# Reading an antibody interface on a four-helix bundle

The target was a four-helix bundle protein from Marinilabiliales, possibly one domain of a larger protein.

Target sequence: MKNYPHSSFFDFESLELYKKSLDFTDFVYDLIIRFPKEERFELGSQLNRAATSISLNIAEGCGESIPLSLRYLRIVRGSIRECLASSTIAFRRNYIDEQSYIEARTSLTELSKLAAGYKKFLNRKLNK

Its binding site was mostly helical, with hydrophobic side chains set among charged and polar ones. The binder was an antibody Fv with a heavy chain (HC) and a light chain (LC), each numbered sequentially.

Starting design: VH: EVQLVESGGGLVQPGRSLRLSCAASGFTSRFGSLHWVRQVPGKGLEWVSGIRLFDGSTGYVKSVKGRFTISRDNAKNSLYLQMNSLRAEDTALYYCVKERGGGSWRGGFDSWGQGTLVTVSS VL: DIQMTQSPSTLSASVGDRVTITCRASQSIKDDVAWYQQKPGKAPKFLIYKADILHRGTPSRFSGSGDGTEFSLTISSLQPDDFATYYCLETYSSPSTFGQGTKVEIK

Here is the predicted structure of the unmutated complex.
């Protein structure tokens, strides 16, 4: 049973962008545990907020007017960039290893591409 | 909830082959790893092999390297262990397990199947 | 490979007792230790990771400690459900190594 039962009522839950963003929040949780304890409430808190913001803004934008959905996607893109910057800082300070940084960067690149694809989809619907 | 169901165990003669399967469900994440851990009945636990979900990289305990091959079918969300040139010391209950973590950090085997018994005997 | 040595091999205790199981690593492994509980005929159950972090669903009477080479699992007030075999696992290296196990039996 691959598909976890999810409410068909909440249509954003089937979006690939949303599902992958949730996986990234779980990855970030495990990443932050490795930070020095003082950094968990500084750099770690910042990374967690940015990662969570990706998922929350996808959910909020889904079901809105197309112009409003596009505005939420702009926030999503900003949060992806913030996650990359925060992960890069963590790597440069040796809080996380190179493989963890590669996984973060690759995942954020994928999220960025998915967000761009969804933006293109919405723009096509807007011009009809 | 993560669920892992092993199959394919049985009685085989030394030198023969067997393929274990693990049907996985309740997760879609590409982070972490899947593994085989074995236990001789009444004895301790031994890690056998693992595959990282993110990039498919694999590892093996020395005693099985070259004989066993771990693989994964992403479409079916299934894990396999091809066991060739089986020996008596490979007799054990084989667990499919999921490990949390990322990169080189390992967070522990947090989900276990019930195991499938492999007996290698003449 | 890293060797993980558990002690004692067997521990007899009564309900309500405080019990402690130790695990020693052959080299420093920081806090990269996990603990498992296994009952006969069942798969191991994940209890603790990173030496002292309780896995979701682990009763609060369980605690872990240690850093470097010495680690312990403590049950503050043993319950009937806690009679089982306990294993430590080092997660510092590949391959990961389990301890031999500690069987906790009713006195």
């Amino acid at each position: 049973m691959k598909n976890y039962p999810h409410s068909s009522f909440f249509d954003f839950e089937s979006l690939e962008l949303y599902k992958k963003s949730l996986d990234f929040t779980d990855f970030v949780y495990d990443l932050i545990i490795r930070f020095p304890k003082e950094e968990r409430f500084e750099l770690g808190s910042q990374l967690n907020r940015a990662a969570t913001s990706i998922s929350l803004n996808i959910a909020e934008g889904c079901g809105e007017s197309i112009p409003l959905s596009l505005r939420y996607l702009r926030i999503v893109r900003g949060s992806i960039r913030e996650c990359l910057a925060s992960s890069t800082i963590a790597f440069r300070r040796n809080y996380i290893d190179e493989q963890s940084y590669i996984e973060a960067r690759t995942s954020l690149t994928e999220l960025s591409k998915l967000a761009a694809g969804y933006k293109k989809f919405l723009n096509r619907k807007l011009n009809k | 909830e993560v669920q892992l169901v092993e199959s394919g165990g049985g009685l085989v003669q030394p030198g023969r082959s067997l393929r274990l399967s693990c049907a996985a469900s309740g997760f879609t994440s590409r982070f972490g790893s899947l593994h085989w851990v074995r236990q001789v009945p009444g004895k301790g636990l031994e890690w056998v092999s693992g595959i990282r979900l993110f990039d498919g990289s694999t590892g093996y305990v020395k005693s099985v390297k070259g004989r066993f091959t771990i693989s994964r079918d992403n479409a079916k969300n299934s894990l396999y262990l091809q066991m060739n040139s089986l020996r008596a010391e490979d007799t054990a209950l084989y667990y499919c397990v999921k490990e949390r973590g990322g990169g080189s950090w390992r967070g522990g085997f947090d989900s276990w199947g019930q195991g499938t018994l492999v007996t290698v005997s003449s | 490979d890293i060797q993980m040595t558990q002690s004692p091999s067997t521990l007899s205790a009564s309900v309500g007792d405080r019990v402690t199981i130790t695990c020693r690593a052959s080299q420093s492994i920081k806090d990269d230790v996990a603990w498992y509980q296994q009952k006969p005929g069942k798969a191991p159950k994940f209890l603790i990771y990173k030496a002292d972090i309780l896995h979701r669903g682990t009763p609060s009477r369980f605690s872990g400690s240690g850093d470097g080479t010495e680690f312990s699992l403590t049950i503050s007030s043993l319950q009937p459900d806690d009679f089982a075999t306990y294993y430590c696992l080092e997660t510092y290296s590949s391959p990961s190594t389990f301890g031999q196990g500690t069987k906790v039996e009713i006195k």

None of these binders was made or tested, so every structure and binding effect is a prediction.

In the starting model, HC R30 and HC R100 formed salt bridges with target E110 and D30, respectively. HC F31 lay against target D23 and F27, HC F54 against target E103 and T106, and HC W105 against target D30 and R34. LC Y49 and LC K50 rested on target I33. This design was the first running best.

## Trial 1: HC positions 54, 103 and 104

For the HC substitutions F to L at position 54, G to A at position 103 and S to T at position 104, the prediction was strongly affinity-reducing.

HC F54 had covered target E103 and T106, while in CDR-H3 the G103 backbone had hydrogen-bonded to target E103, and S104 to target D97. The variant could not be placed reliably on the target. Added methyl groups may have crowded the loop, or the missing ring may have mattered; the trial could not separate these possibilities.

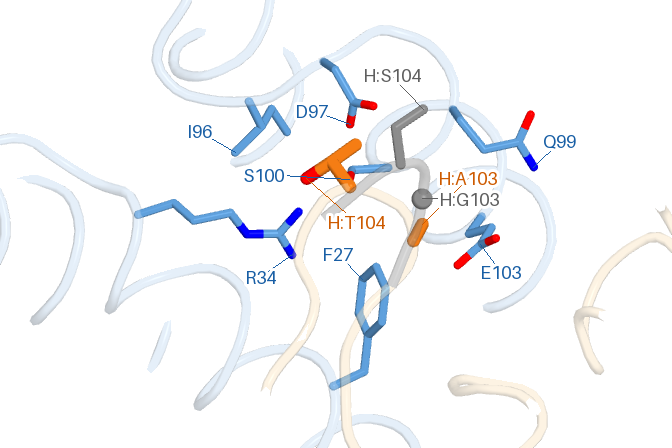
HC G103A and S104T, overlaid on the earlier pose near target D97, S100 and E103, with old side chains gray, new ones orange and target residues blue. Each close-up shows one of several predicted models, with close polar atoms joined by dashes; the description keeps to bonds found in a majority of the models.

## Trial 2: HC position 52

The takeaway for R to V at HC position 52 was that predicted binding deteriorated sharply.

The arginine had only grazed target Q99 and E103, yet valine left no dependable bound model. Direct contacts did not explain so large an effect. Arginine may have supported CDR-H2 or complemented the nearby negative charge.

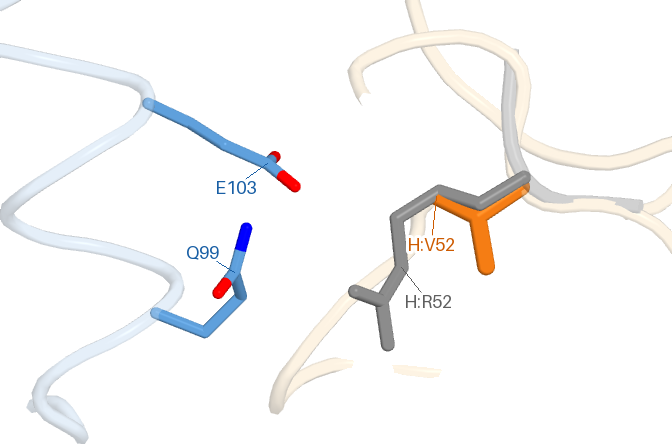
HC R52V, overlaid on the earlier pose beside target Q99 and E103.

## Trial 3: HC positions 28, 54 and 100

Together, the HC substitutions T to R at position 28, F to S at position 54 and R to G at position 100 were predicted to be highly detrimental relative to the running best.

HC T28 had merely brushed target D23, but the other substitutions removed the ring against target E103 and T106 and the charge paired with target D30. No convincing complex emerged. Either loss could have contributed, though neither was isolated.

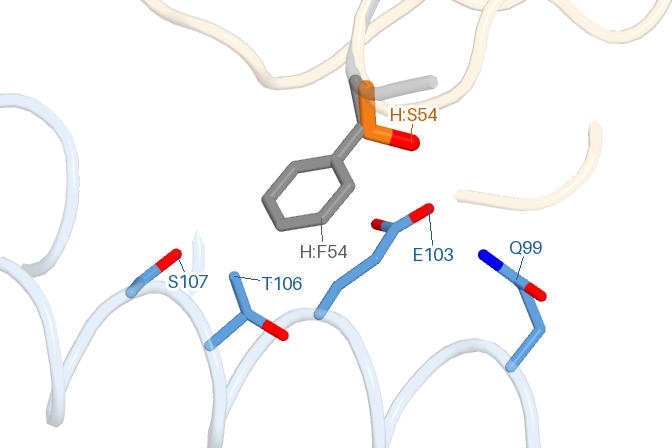
HC F54S, overlaid on the earlier pose near target E103 and T106.

## Trial 4: HC positions 52 and 55, LC position 49

Introduced into the running best, R to Y at HC position 52, D to H at HC position 55 and Y to H at LC position 49 produced a large loss in computed binding.

Both original HC residues had lightly touched target Q99, with HC R52 also reaching target E103, while LC Y49 had leaned on target I33. The variant's placement was uncertain, and no single substitution could be blamed.

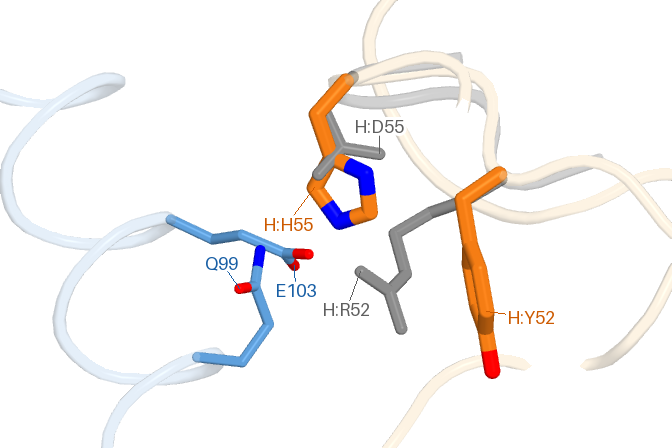
HC R52Y and D55H, overlaid on the earlier pose near target Q99 and E103.

## Trial 5: HC position 30

With R to F introduced at HC position 30, predicted affinity fell steeply.

Arginine had paired with target E110 while sitting near the like-charged target K20. Phenylalanine removed both the attraction and the possible repulsion, and gave no trustworthy pose. A hydrophobic ring may have been poorly suited to these charged surroundings.

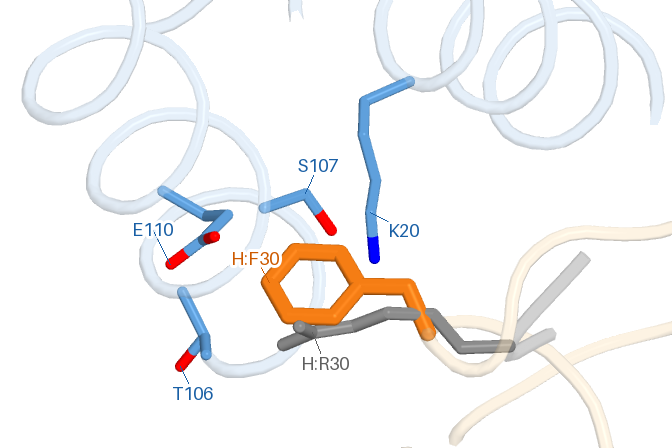
HC R30F near target K20 and E110.

## Trial 6: HC position 30

With R to S at HC position 30, modelled binding worsened.

Serine made no persistent target contact, and new packing between HC F54 and target I102 did not make up the difference. The small polar residue cost less than phenylalanine, but the result suggested that the bridge to target E110 outweighed any repulsion from target K20.

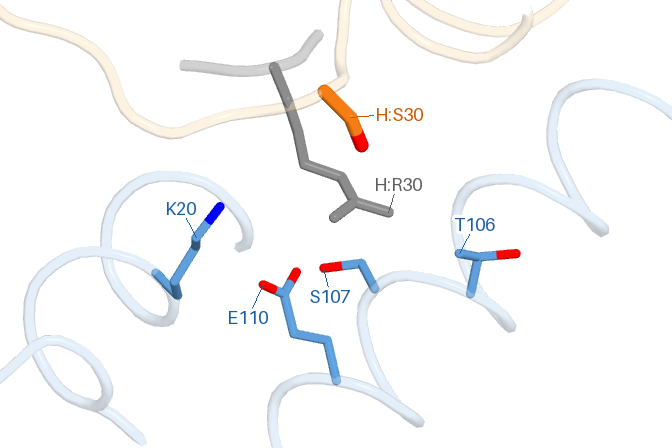
HC R30S near target K20 and E110.

## Trial 7: HC position 30

R to P at HC position 30 was predicted to be strongly affinity-reducing.

Proline could not pair with target E110, and the complex had no reliable arrangement. Its constrained backbone may also have distorted CDR-H1. Aromatic, small polar and rigid replacements had all fallen short of arginine.

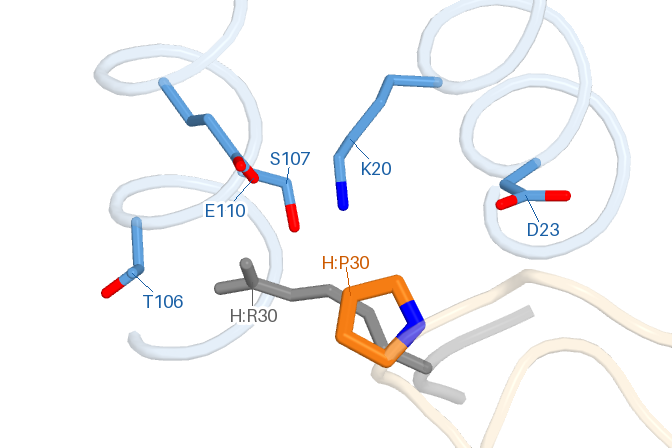
HC R30P, overlaid on the earlier pose near target K20, D23 and E110.

## Trial 8: HC position 55

For D to Q at HC position 55, the takeaway was a severe deterioration in expected binding.

Aspartate had only skimmed target Q99, and the glutamine variant could not be positioned with confidence. The contacts offered little explanation, although aspartate often stabilizes turns and might have done so in CDR-H2.

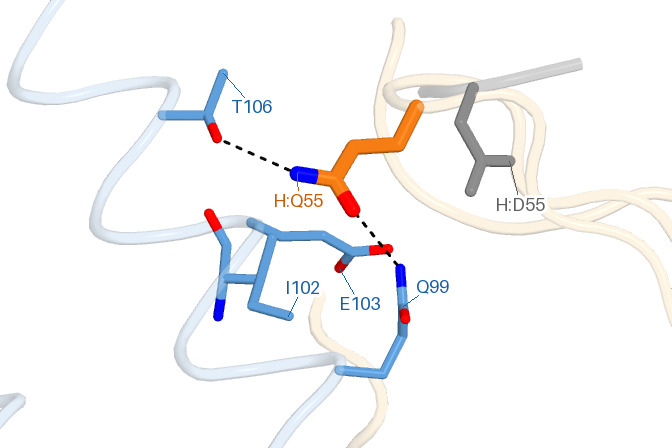
HC D55Q near target Q99, I102 and E103.

## Trial 9: HC position 31

Relative to the running best, F to Y at HC position 31 was predicted to be detrimental.

Tyrosine kept the packing on target D23 and F27 and added a hydrogen bond to target S107. Elsewhere, the HC S104 backbone lost its hydrogen bond to target D97. Accommodating the hydroxyl may have shifted the interface, so that a local gain carried a distant cost.

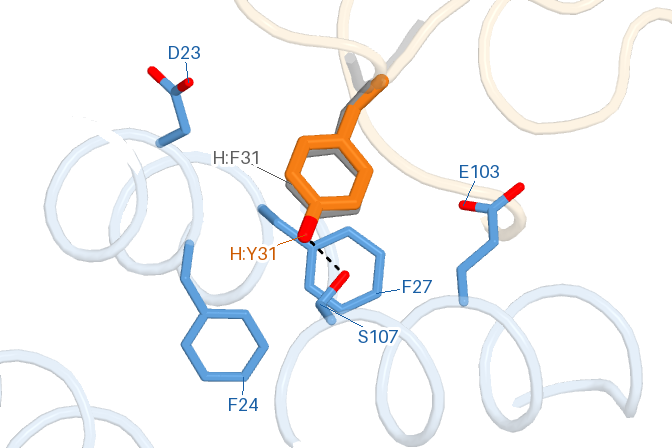
HC F31Y among target D23, F27 and S107.

## Trial 10: HC positions 31, 100 and 103

The HC substitutions F to T at position 31, R to N at position 100 and G to S at position 103 together produced a large predicted loss in binding.

They removed the ring against target D23 and F27, the charge facing target D30, and a flexible glycine whose backbone bonded to target E103. No credible pose resulted, and their individual costs were unresolved. The starting design remained the running best.

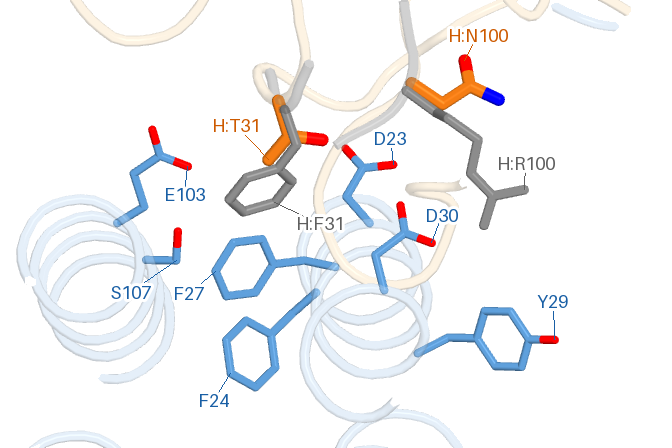
HC F31T and R100N, overlaid on the earlier pose near target D23, F27 and D30.

## Trial 11: HC position 102

With G to H introduced at HC position 102, computed affinity rose.

Glycine had offered backbone hydrogen bonds to target R34 and S100. Histidine nestled against target F27, D30, L31, R34 and S100, hydrogen-bonding to S100 and the backbone of D30. The HC G103 backbone also gained a bond to target S100. A ring able both to pack and to hydrogen-bond probably suited this partly polar space. The variant became the running best.

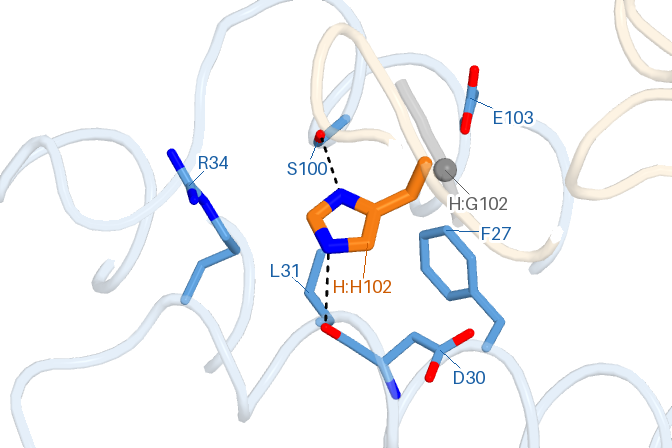
HC G102H among target F27, D30, L31, R34 and S100.

## Trial 12: HC positions 27, 54 and 102

With the HC substitutions F to V at position 27, F to W at position 54 and H to S at position 102, predicted binding improved.

HC position 27 had no lasting target contact before or after. Tryptophan kept the packing on target E103 and T106 with a broader ring. Serine touched less of the target than histidine had, but lay against target F27 and hydrogen-bonded to target R34 through both backbone and side chain.

Hydrogen bonds from HC T28 to target D23 and from HC G103 to target S100 disappeared, as did HC F31 packing on target S107. The contacts therefore did not readily explain the gain, and no substitution could be credited alone. All three were carried forward.

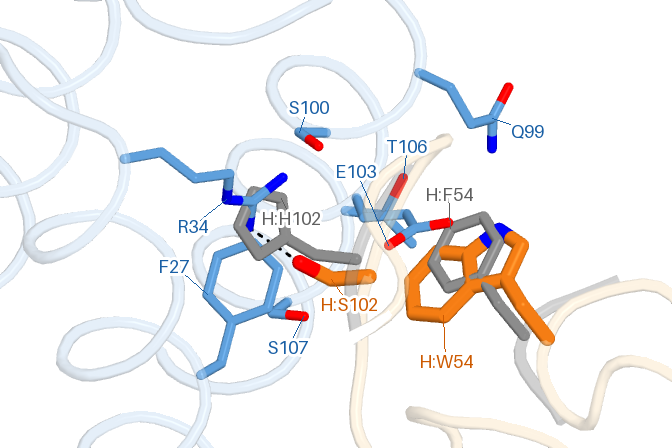
HC H102S and F54W near target F27, R34, E103 and T106.

## Trial 13: HC position 54

For W to K at HC position 54, the prediction was sharply affinity-reducing.

Tryptophan had rested on target E103 and T106. Lysine might have seemed a natural partner for glutamate, yet it yielded no reliable complex. This spot apparently favored a broad packing surface over a flexible charged chain, and tryptophan stayed.

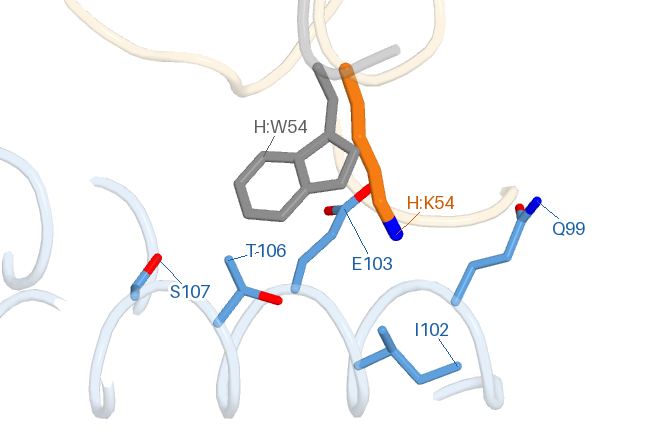
HC W54K near target E103 and T106.

## Trial 14: LC position 49

The takeaway for Y to L at LC position 49 was that modelled binding improved.

In the running best, this framework tyrosine had hydrogen-bonded to target Y29 and pressed against target I33. Leucine only brushed I33, but the HC S102 backbone gained a hydrogen bond to target S100. The smaller side chain may have let CDR-H3 settle more favorably. The substitution was kept.

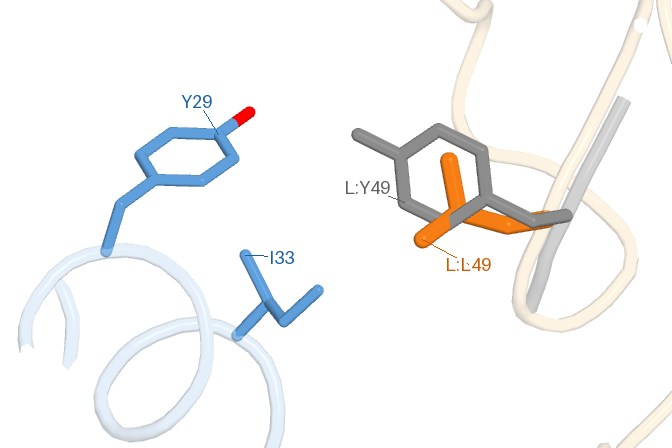
LC Y49L beside target Y29 and I33.

## What the target favored

The design from trial 14 was best overall, with far better predicted binding than the start and a confidently modelled interface. It carried HC V27, W54 and S102, together with LC L49.

Final design: VH: EVQLVESGGGLVQPGRSLRLSCAASGVTSRFGSLHWVRQVPGKGLEWVSGIRLWDGSTGYVKSVKGRFTISRDNAKNSLYLQMNSLRAEDTALYYCVKERGSGSWRGGFDSWGQGTLVTVSS VL: DIQMTQSPSTLSASVGDRVTITCRASQSIKDDVAWYQQKPGKAPKFLILKADILHRGTPSRFSGSGDGTEFSLTISSLQPDDFATYYCLETYSSPSTFGQGTKVEIK

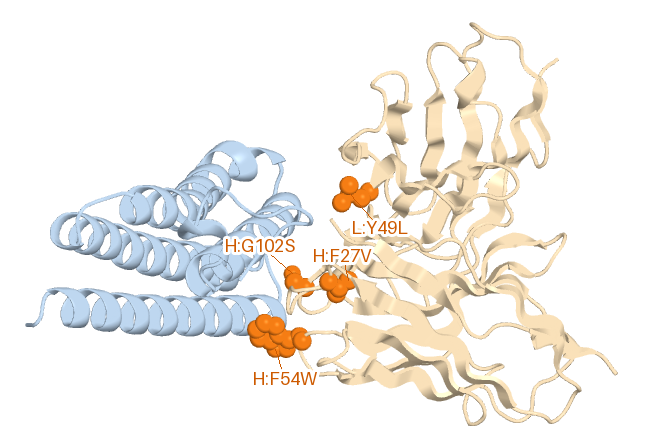
The final complex, with the target pale blue, the binder pale orange and side chains differing from the start as orange spheres.

The predictions favored aromatic packing: phenylalanine at HC 31 against target D23 and F27, and tryptophan or phenylalanine at HC 54 against target E103 and T106. At HC 102 they favored a side chain that could pack and hydrogen-bond, either histidine or, alongside other substitutions, serine. At LC 49, leucine was preferred to tyrosine.

The rest of the CDR-H3 interface paired HC R100 with target D30, hydrogen-bonded HC G103 and S104 to target E103 and D97 respectively, and laid HC W105 across target D30, I33 and R34. LC K50 and I53 also met target I33, while LC D52 bridged to target K37. None of these binder residues was varied alone, so their exact requirements remained open.

The predictions argued against replacing HC R30, adding a hydroxyl at HC 31 or putting lysine at HC 54. They also favored keeping HC R52 and D55, despite how lightly those residues touched the target.